The binder, an antibody Fv, covered a mostly helical surface of a small, acid-soluble spore protein (alpha/beta type) from Clostridium. That surface combined a glycine-rich stretch, hydrophobic side chains and several lysines and arginines.

Target sequence: MADRTMKKVIKAKLKANKELTEEEKLREKIKYEIAEELGLMDKVNREGWGGLSAGETGRIGGIMAKRKKENNP

Starting binder: VH: EVQLVESGGGLVQPGGSLRLSCAASGFDISDYSMHWVRQAPGKGLEWVAATLPVFGIATYADSVKGRFTISADTSKNTAYLQMNSLRAEDTAVYYCARANFDLGNGLDYWGQGTLVTVSS VL: DIQMTQSPSSLSASVGDRVTITCRASQSVGSYLAWYQQKPGKAPKLLIYSASSLYSGVPSRFSGSRSGTDFTLTISSLQPEDFATYYCQQSYSDFTFGQGTKVEIK

Predicted complex (target, then binder):
Amino acid sequence: MADRTMKKVIKAKLKANKELTEEEKLREKIKYEIAEELGLMDKVNREGWGGLSAGETGRIGGIMAKRKKENNP
Amino acid sequence: EVQLVESGGGLVQPGGSLRLSCAASGFDISDYSMHWVRQAPGKGLEWVAATLPVFGIATYADSVKGRFTISADTSKNTAYLQMNSLRAEDTAVYYCARANFDLGNGLDYWGQGTLVTVSS
Amino acid sequence: DIQMTQSPSSLSASVGDRVTITCRASQSVGSYLAWYQQKPGKAPKLLIYSASSLYSGVPSRFSGSRSGTDFTLTISSLQPEDFATYYCQQSYSDFTFGQGTKVEIK
Repeated sequence: MADRTMKKVIKAKLKANKELTEEEKLREKIKYEIAEELGLMDKVNREGWGGLSAGETGRIGGIMAKRKKENNP
Repeated sequence: EVQLVESGGGLVQPGGSLRLSCAASGFDISDYSMHWVRQAPGKGLEWVAATLPVFGIATYADSVKGRFTISADTSKNTAYLQMNSLRAEDTAVYYCARANFDLGNGLDYWGQGTLVTVSS
Repeated sequence: DIQMTQSPSSLSASVGDRVTITCRASQSVGSYLAWYQQKPGKAPKLLIYSASSLYSGVPSRFSGSRSGTDFTLTISSLQPEDFATYYCQQSYSDFTFGQGTKVEIK
């Protein structure tokens, strides 16, 4: 599954007359923002999200958890 | 109280399949990373797979890539390990554990383990 | 792939002894290093996270330290309940465990 990204999955879902929820759209945006902040987007584009290590995935999760605490103090 | 309970282990022939479940209580798995770690009889710990349920990201050890699939169902607060094309060297106790982001991704809670035996 | 070389593989010690276990990473893992204790038939328990931070409920006789890629777990005065196998584990990349150190009663 080289080079297949969630953007491609979202586009395929739209072609199949499926509609993304507002929550799905926001989650995708945040996922990409966090990966870019961590400098992981080149790796994601090259290898997909499954090409990340567990440590890289954990750092993505840590930033999401921190943002969740800041938005809901 | 945080608890993780594994199930689904058993005896299976080489080439067979099993699905392990990890039922979590006392926390929401969407706030953590969920892991499988295995231990062959008399051997050390070997990390197998991780999932980040909030984003649906899954990662695998090279030894199981293409054969195992980790997943999560956040509505059931449960993680899964689908194991296909099993081999004798997959024989182990399989532990489910959660990684805590505030603890440097330390595995702060583990289940009791479930035994998978792959025997020809 | 980051290899974790743990030493010694086993040791014999008496109650009250100072015990030191080392773990070397094949490349930098920063402070993404944890230590676990495992007793026979039981799941591992987290002792130290982030190289040197003591996990809640763990006795203060346990400590961890880092010097570059070398990590040390120290038990300052070994107690009867400390006879177990200890594992280091890096979480910087894919989670890799050391081979384990079995601490046995002398």

Residues were numbered sequentially along each chain, not by an antibody scheme. Binder residues are marked heavy-chain or light-chain, and all others belong to the target. Every structure and every effect on binding was computed, not measured. Each design was compared with the template, the best design up to that point, initially the starting binder.

The first design put leucine in place of light-chain Asp94, and its predicted effect was to reduce binding greatly. The aspartate had rested against Ser53 and hydrogen-bonded to the backbone of Ala54. The variant could not be placed reliably on the target. Leucine's side chain cannot hydrogen-bond, which may explain the loss.

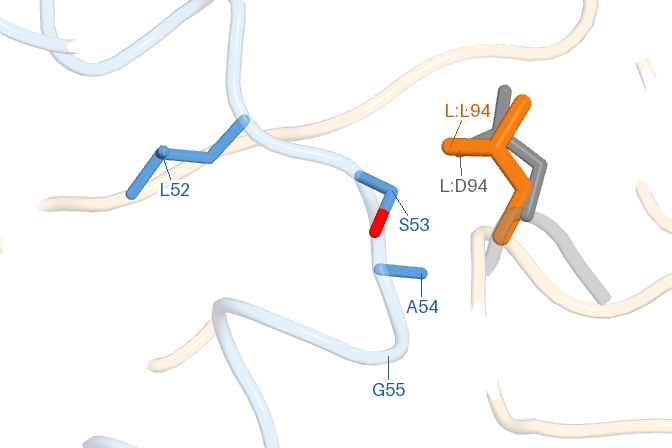
Leucine in place of light-chain Asp94 near target Ser53 and Ala54, with the old side chain gray, the new one orange and target residues blue. Here and below, any dashes link polar atoms that lie close in one sampled model; the text goes by what most predictions agree on, which may be fewer bonds.

Computationally, the binder carrying aspartate in place of heavy-chain Phe55 and asparagine in place of heavy-chain Ala58 bound far less favorably than the template. The phenylalanine, in CDR-H2, had lain against Arg27, Lys31, Ile34, Ile60 and Met64, whereas aspartate only grazed Lys31. Heavy-chain position 58 brushed Gly50 either way. The ring's removal was the likelier cause: despite the positive charges nearby, this patch offered mainly hydrocarbon surface.

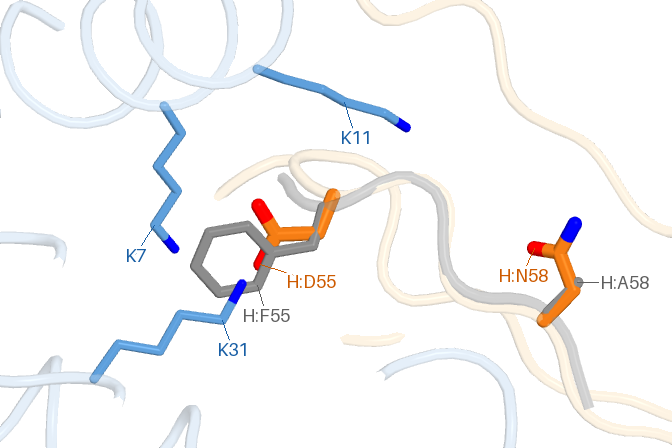
Aspartate in place of heavy-chain Phe55 and asparagine in place of heavy-chain Ala58, with target Lys7, Lys11 and Lys31.

Aspartate in place of heavy-chain Ser30, with threonine in place of light-chain Ser91, amounted to a predicted upgrade to binding. The heavy-chain serine had made no lasting contact, but aspartate formed salt bridges with Lys7 and Lys68, although it also approached the like-charged Asp3. Light-chain position 91 still only skimmed Gly55 and Arg59. The new charge pairing plausibly helped, though neither mutation was tested alone. This design became the template.

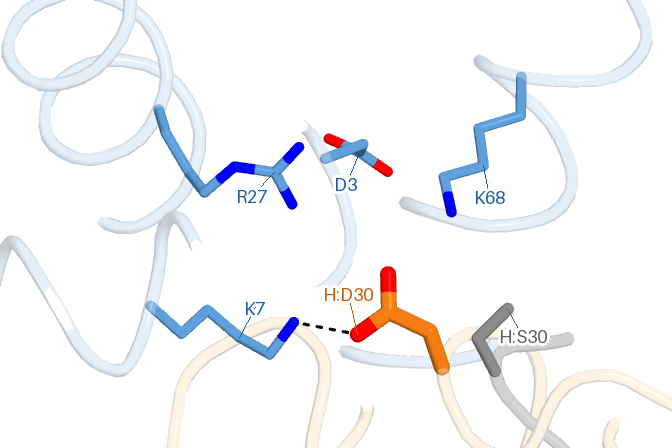
Aspartate in place of heavy-chain Ser30, with target Asp3, Lys7, Arg27 and Lys68.

What glutamine in place of heavy-chain Phe55 did to predicted binding was reduce it sharply. No dependable arrangement of the complex emerged. This lone mutation showed the position's importance, and suggested that a flexible polar side chain could not replace a broad ring against Ile34, Ile60 and Met64.

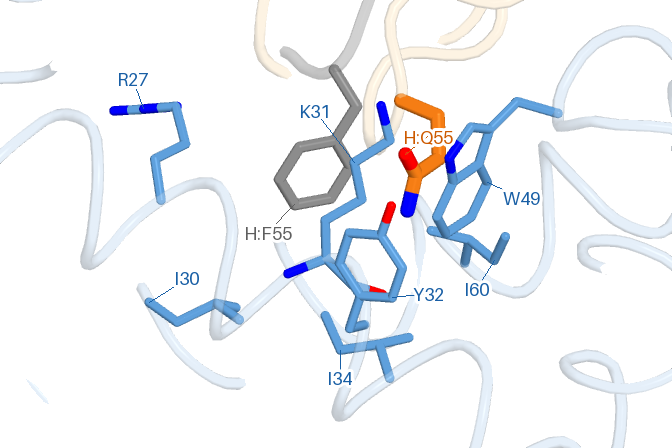
Glutamine in place of heavy-chain Phe55, overlaid on the template's pose, with target Arg27, Lys31, Ile34 and Ile60.

With valine in place of heavy-chain Leu52 and methionine in place of heavy-chain Val54, the modelled binder compared very unfavorably with the template. The binder shifted on the target. Its position 52 left Thr57, Ile60 and Gly61 for Ala54, and its position 54 left Met64 for Lys7. Heavy-chain Asp30 and Asp31 both lost Lys68, and new contacts with Lys7, Lys11 and Trp49 did not compensate. Shortening one side chain while lengthening the other apparently spoiled the loop's fit.

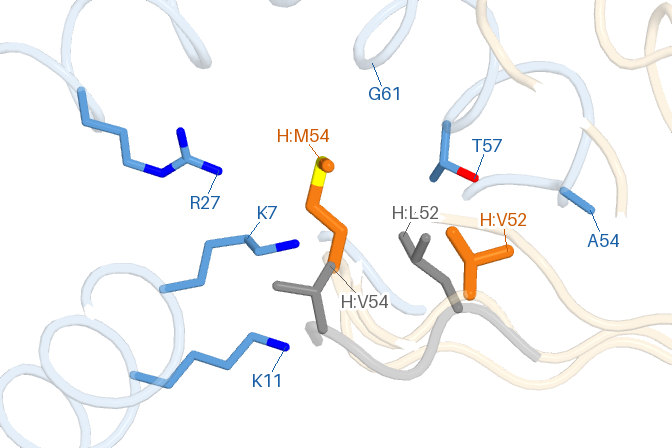
Valine in place of heavy-chain Leu52 and methionine in place of heavy-chain Val54, with target Lys7, Ala54, Thr57 and Gly61.

Threonine in place of heavy-chain Ala58 was a neutral mutation for predicted binding. Both side chains made only glancing contact with Gly50, so there was probably little to gain or lose. The template stayed unchanged.

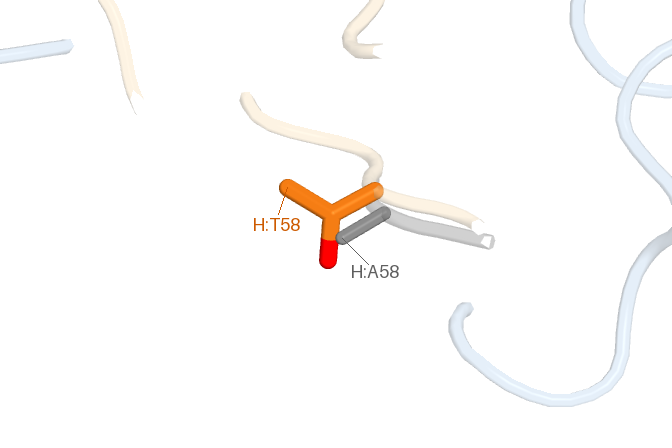
Threonine in place of heavy-chain Ala58, with no target residue near enough to be drawn.

The computed effect of leucine in place of heavy-chain Val54 was a large reduction in binding. Leucine touched Met64 as valine had, but heavy-chain Asp30 lost its salt bridge to Lys68 and heavy-chain Phe55 lost contact with Arg27. The extra bulk seemed to disturb its neighbors without earning anything itself.

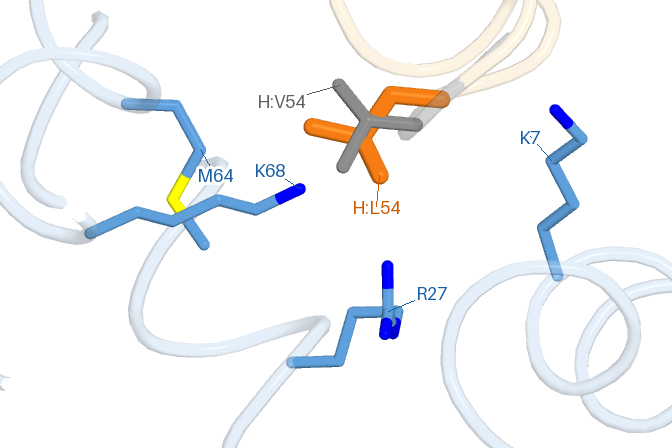
Leucine in place of heavy-chain Val54, with target Lys7, Arg27, Met64 and Lys68.

Computationally, the binder carrying glutamine in place of heavy-chain Ser33 bound more favorably than the template. Serine had scarcely reached Gly58, while glutamine hydrogen-bonded to Thr57 and the backbone of Ala54. Its length probably let the amide reach polar groups that small target residues left exposed. Heavy-chain Ile57 lost contact with Lys31, but the design became the template.

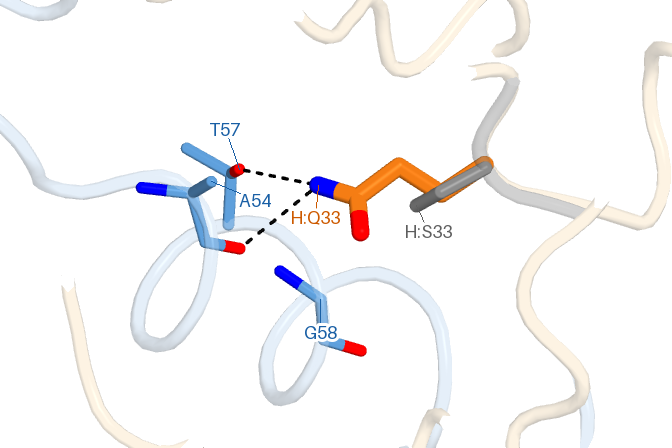
Glutamine in place of heavy-chain Ser33, with target Ala54, Thr57 and Gly58.

Aspartate in place of heavy-chain Phe101, glutamine in place of light-chain Tyr92 and leucine in place of light-chain Asp94 together made a severe predicted downgrade. The complex had no trustworthy pose. The phenylalanine, in CDR-H3, had covered Gly58, Gly61, Gly62 and Ala65, and the tyrosine had leaned on Arg59. The light-chain aspartate had no persistent contact in this template, but leucine there had already fared badly alone. Any of these mutations could have contributed.

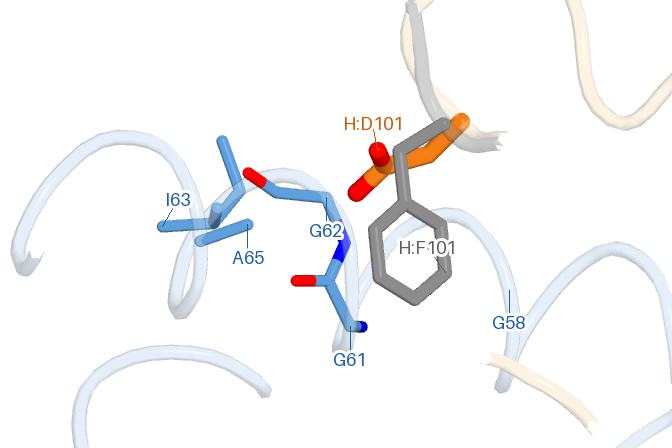
Aspartate in place of heavy-chain Phe101, overlaid on the template's pose, with target Gly58, Gly61, Gly62 and Ala65.

What proline in place of heavy-chain Phe55, histidine in place of heavy-chain Asp102 and threonine in place of light-chain Asp94 did to predicted binding was lower it steeply. Again the binder's placement was uncertain. The mutations removed both the ring on the hydrophobic patch and the negative charge paired with Lys69, and their costs could not be separated.

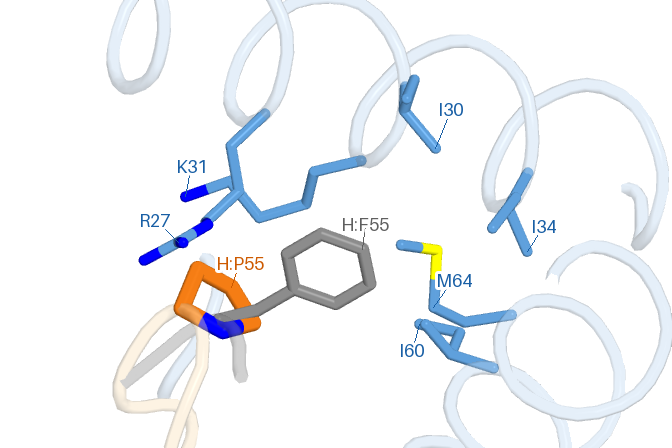
Proline in place of heavy-chain Phe55, overlaid on the template's pose, with target Lys31, Ile34, Ile60 and Met64.

The binder carrying aspartate in place of heavy-chain Asn105, alanine in place of heavy-chain Gly106 and proline in place of light-chain Phe95 was computed to bind better than the template. The aspartate sat against Gly58 as asparagine had, heavy-chain position 106 remained without steady contact, and proline touched Ala54 more lightly than phenylalanine. Light-chain Asp94 recovered its contacts with Ser53 and Ala54, while heavy-chain Thr59 lost Ser53 and light-chain Ser93 lost a backbone hydrogen bond to Ala54. These exchanges did not clearly explain the gain, though alanine and proline may have stiffened their loops. All three mutations entered the template.

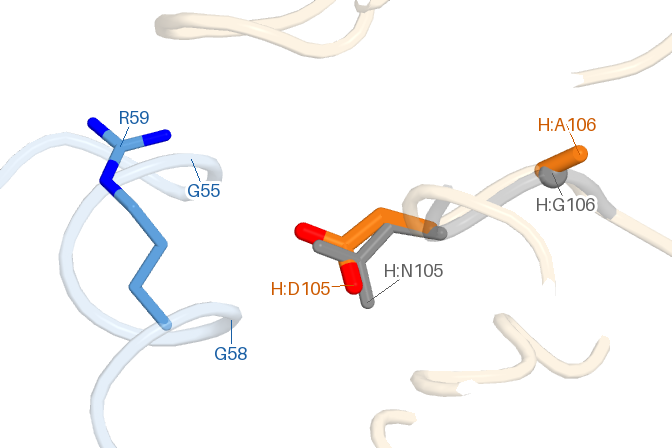
Aspartate in place of heavy-chain Asn105 and alanine in place of heavy-chain Gly106, with target Gly55, Gly58 and Arg59.

Glutamate in place of heavy-chain Asp28, tryptophan in place of heavy-chain Val54 and threonine in place of heavy-chain Phe101 added up to a predicted downgrade. Heavy-chain position 28 stayed out of steady contact. Tryptophan extended beyond Met64 to Arg27, Ile30 and Lys68. Threonine hydrogen-bonded to the Gly58 backbone and touched Gly62, but left Gly61 and Ala65 uncovered. The salt bridges from heavy-chain Asp30 to Lys68 and heavy-chain Asp102 to Lys69 disappeared, as did the packing of light-chain Tyr92 against Arg59. These losses seemingly outweighed the tryptophan's wider reach.

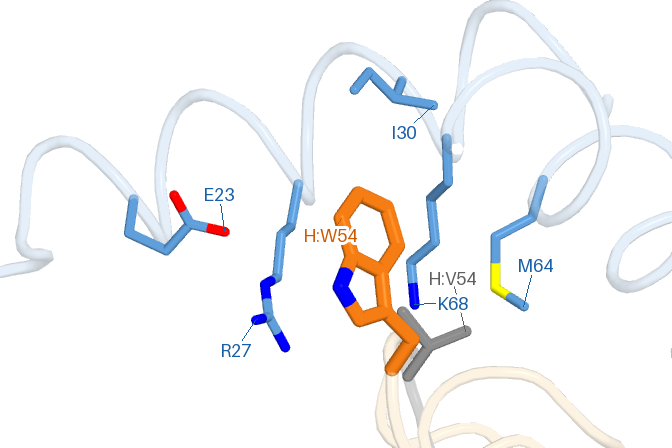
Tryptophan in place of heavy-chain Val54, with target Arg27, Ile30, Met64 and Lys68.

The modelled effect of tyrosine in place of heavy-chain Asp30 and glutamine in place of heavy-chain Phe101 was to weaken binding greatly. The aspartate's salt bridges, by then with Arg27 and Lys68, gave way to a hydrogen bond with Arg27. Glutamine kept only Gly62 from the ring's footprint, and heavy-chain Asp102 lost Lys69. Reduced charge pairing and reduced packing probably both mattered.

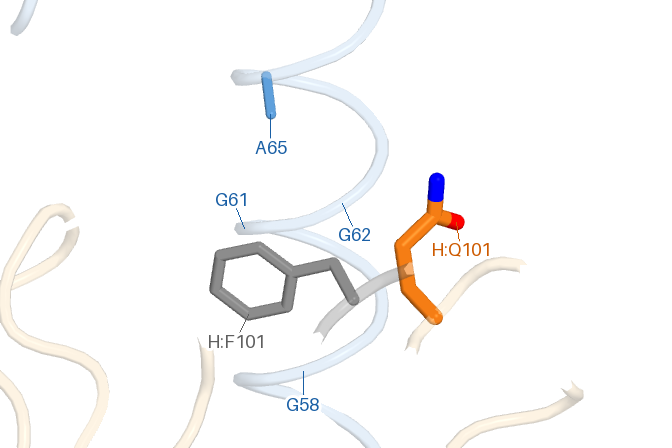
Glutamine in place of heavy-chain Phe101, with target Gly58, Gly61, Gly62 and Ala65.

Computationally, the binder with phenylalanine in place of heavy-chain Val54, isoleucine in place of heavy-chain Phe55 and glutamate in place of heavy-chain Phe101 bound much less favorably than the template. The new ring reached Arg27 and Met64, but isoleucine gave up Arg27 and Ile34. Glutamate touched Gly62 and paired with Lys66, and heavy-chain Asp105 paired with Arg59, while heavy-chain Asp102 lost Lys69. New salt bridges apparently could not offset the lost packing.

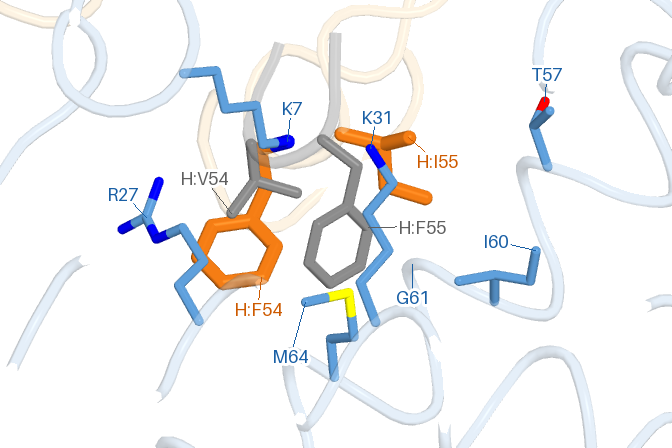
Phenylalanine in place of heavy-chain Val54 and isoleucine in place of heavy-chain Phe55, with target Arg27, Lys31, Ile60 and Met64.

Histidine in place of heavy-chain Phe101, with lysine in place of light-chain Asp94, was a major downgrade to expected binding. No convincing complex was obtained. Histidine offered the glycine-rich face a smaller, more polar ring, and lysine reversed the charge of the side chain that had hydrogen-bonded to the Ala54 backbone. Either could have been responsible.

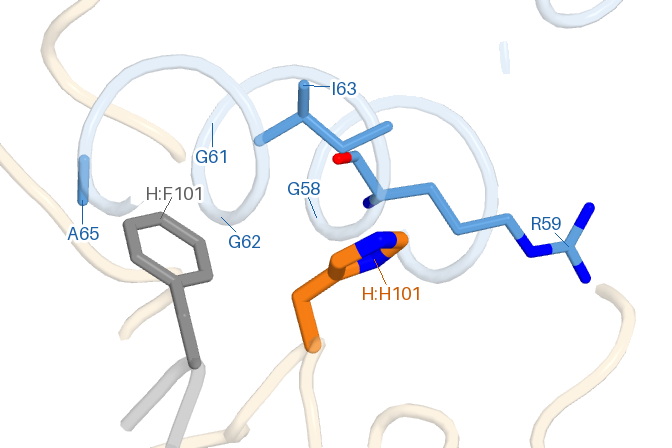
Histidine in place of heavy-chain Phe101, overlaid on the template's pose, with target Gly58, Gly61, Gly62 and Ala65.

What isoleucine in place of heavy-chain Phe101 and phenylalanine in place of light-chain Tyr32 did to predicted binding was cut it substantially. Isoleucine touched Arg59 and Gly62 but abandoned Gly58, Gly61 and Ala65. The light-chain phenylalanine met Arg59 more fully than tyrosine had, yet light-chain Tyr92 stopped packing there and heavy-chain Asp102 again lost Lys69. Hydrophobicity alone seemed insufficient, perhaps because a flat ring suits a glycine-lined helix better than a branched chain does.

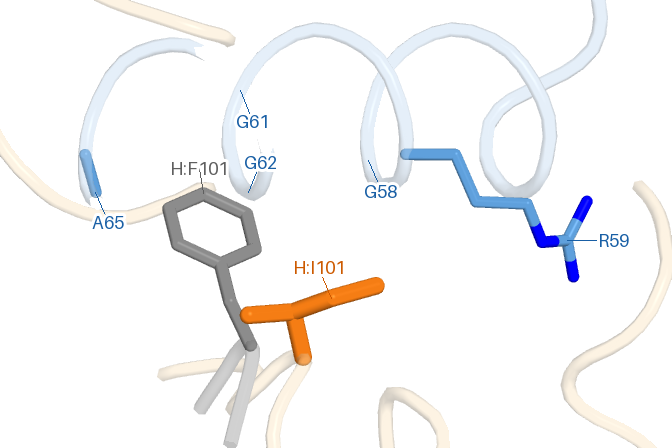
Isoleucine in place of heavy-chain Phe101, with target Gly58, Arg59, Gly61, Gly62 and Ala65.

The best design overall carried heavy-chain Asp30, Gln33, Asp105 and Ala106, and light-chain Thr91 and Pro95. It had a confidently modelled interface and was predicted to bind far better than the starting binder.

Final binder: VH: EVQLVESGGGLVQPGGSLRLSCAASGFDIDDYQMHWVRQAPGKGLEWVAATLPVFGIATYADSVKGRFTISADTSKNTAYLQMNSLRAEDTAVYYCARANFDLGDALDYWGQGTLVTVSS VL: DIQMTQSPSSLSASVGDRVTITCRASQSVGSYLAWYQQKPGKAPKLLIYSASSLYSGVPSRFSGSRSGTDFTLTISSLQPEDFATYYCQQTYSDPTFGQGTKVEIK

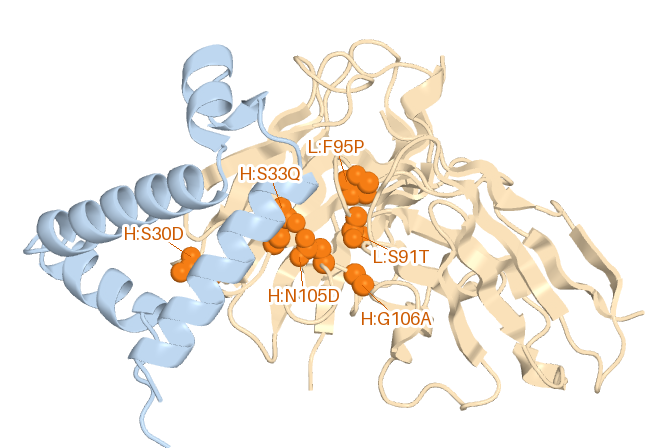
The whole final complex, with the target pale blue, the binder pale orange and the side chains that differ from the start as orange spheres.

The predictions favored a binder with two phenylalanine rings at the center of the interface: heavy-chain Phe55 on the patch around Ile34, Ile60 and Met64, and heavy-chain Phe101 across Gly58, Gly61, Gly62 and Ala65. Every design replacing either fared worse, although the latter was never mutated alone. Beside them, the predictions favored leucine at heavy-chain position 52 and a compact valine at heavy-chain position 54.

Around that core, the preferred designs placed aspartates at heavy-chain positions 30, 31 and 102 to meet Arg27, Lys68 and Lys69, and kept light-chain Tyr92 against Arg59. Heavy-chain Gln33 and light-chain Asp94 supplied hydrogen bonds to the exposed Ala54 backbone, the glutamine also reaching Thr57. The predictions disfavored polar or aliphatic replacements for the rings, extra bulk at heavy-chain position 54, loss of light-chain Asp94, and new contacts gained at the expense of the established packing and salt bridges.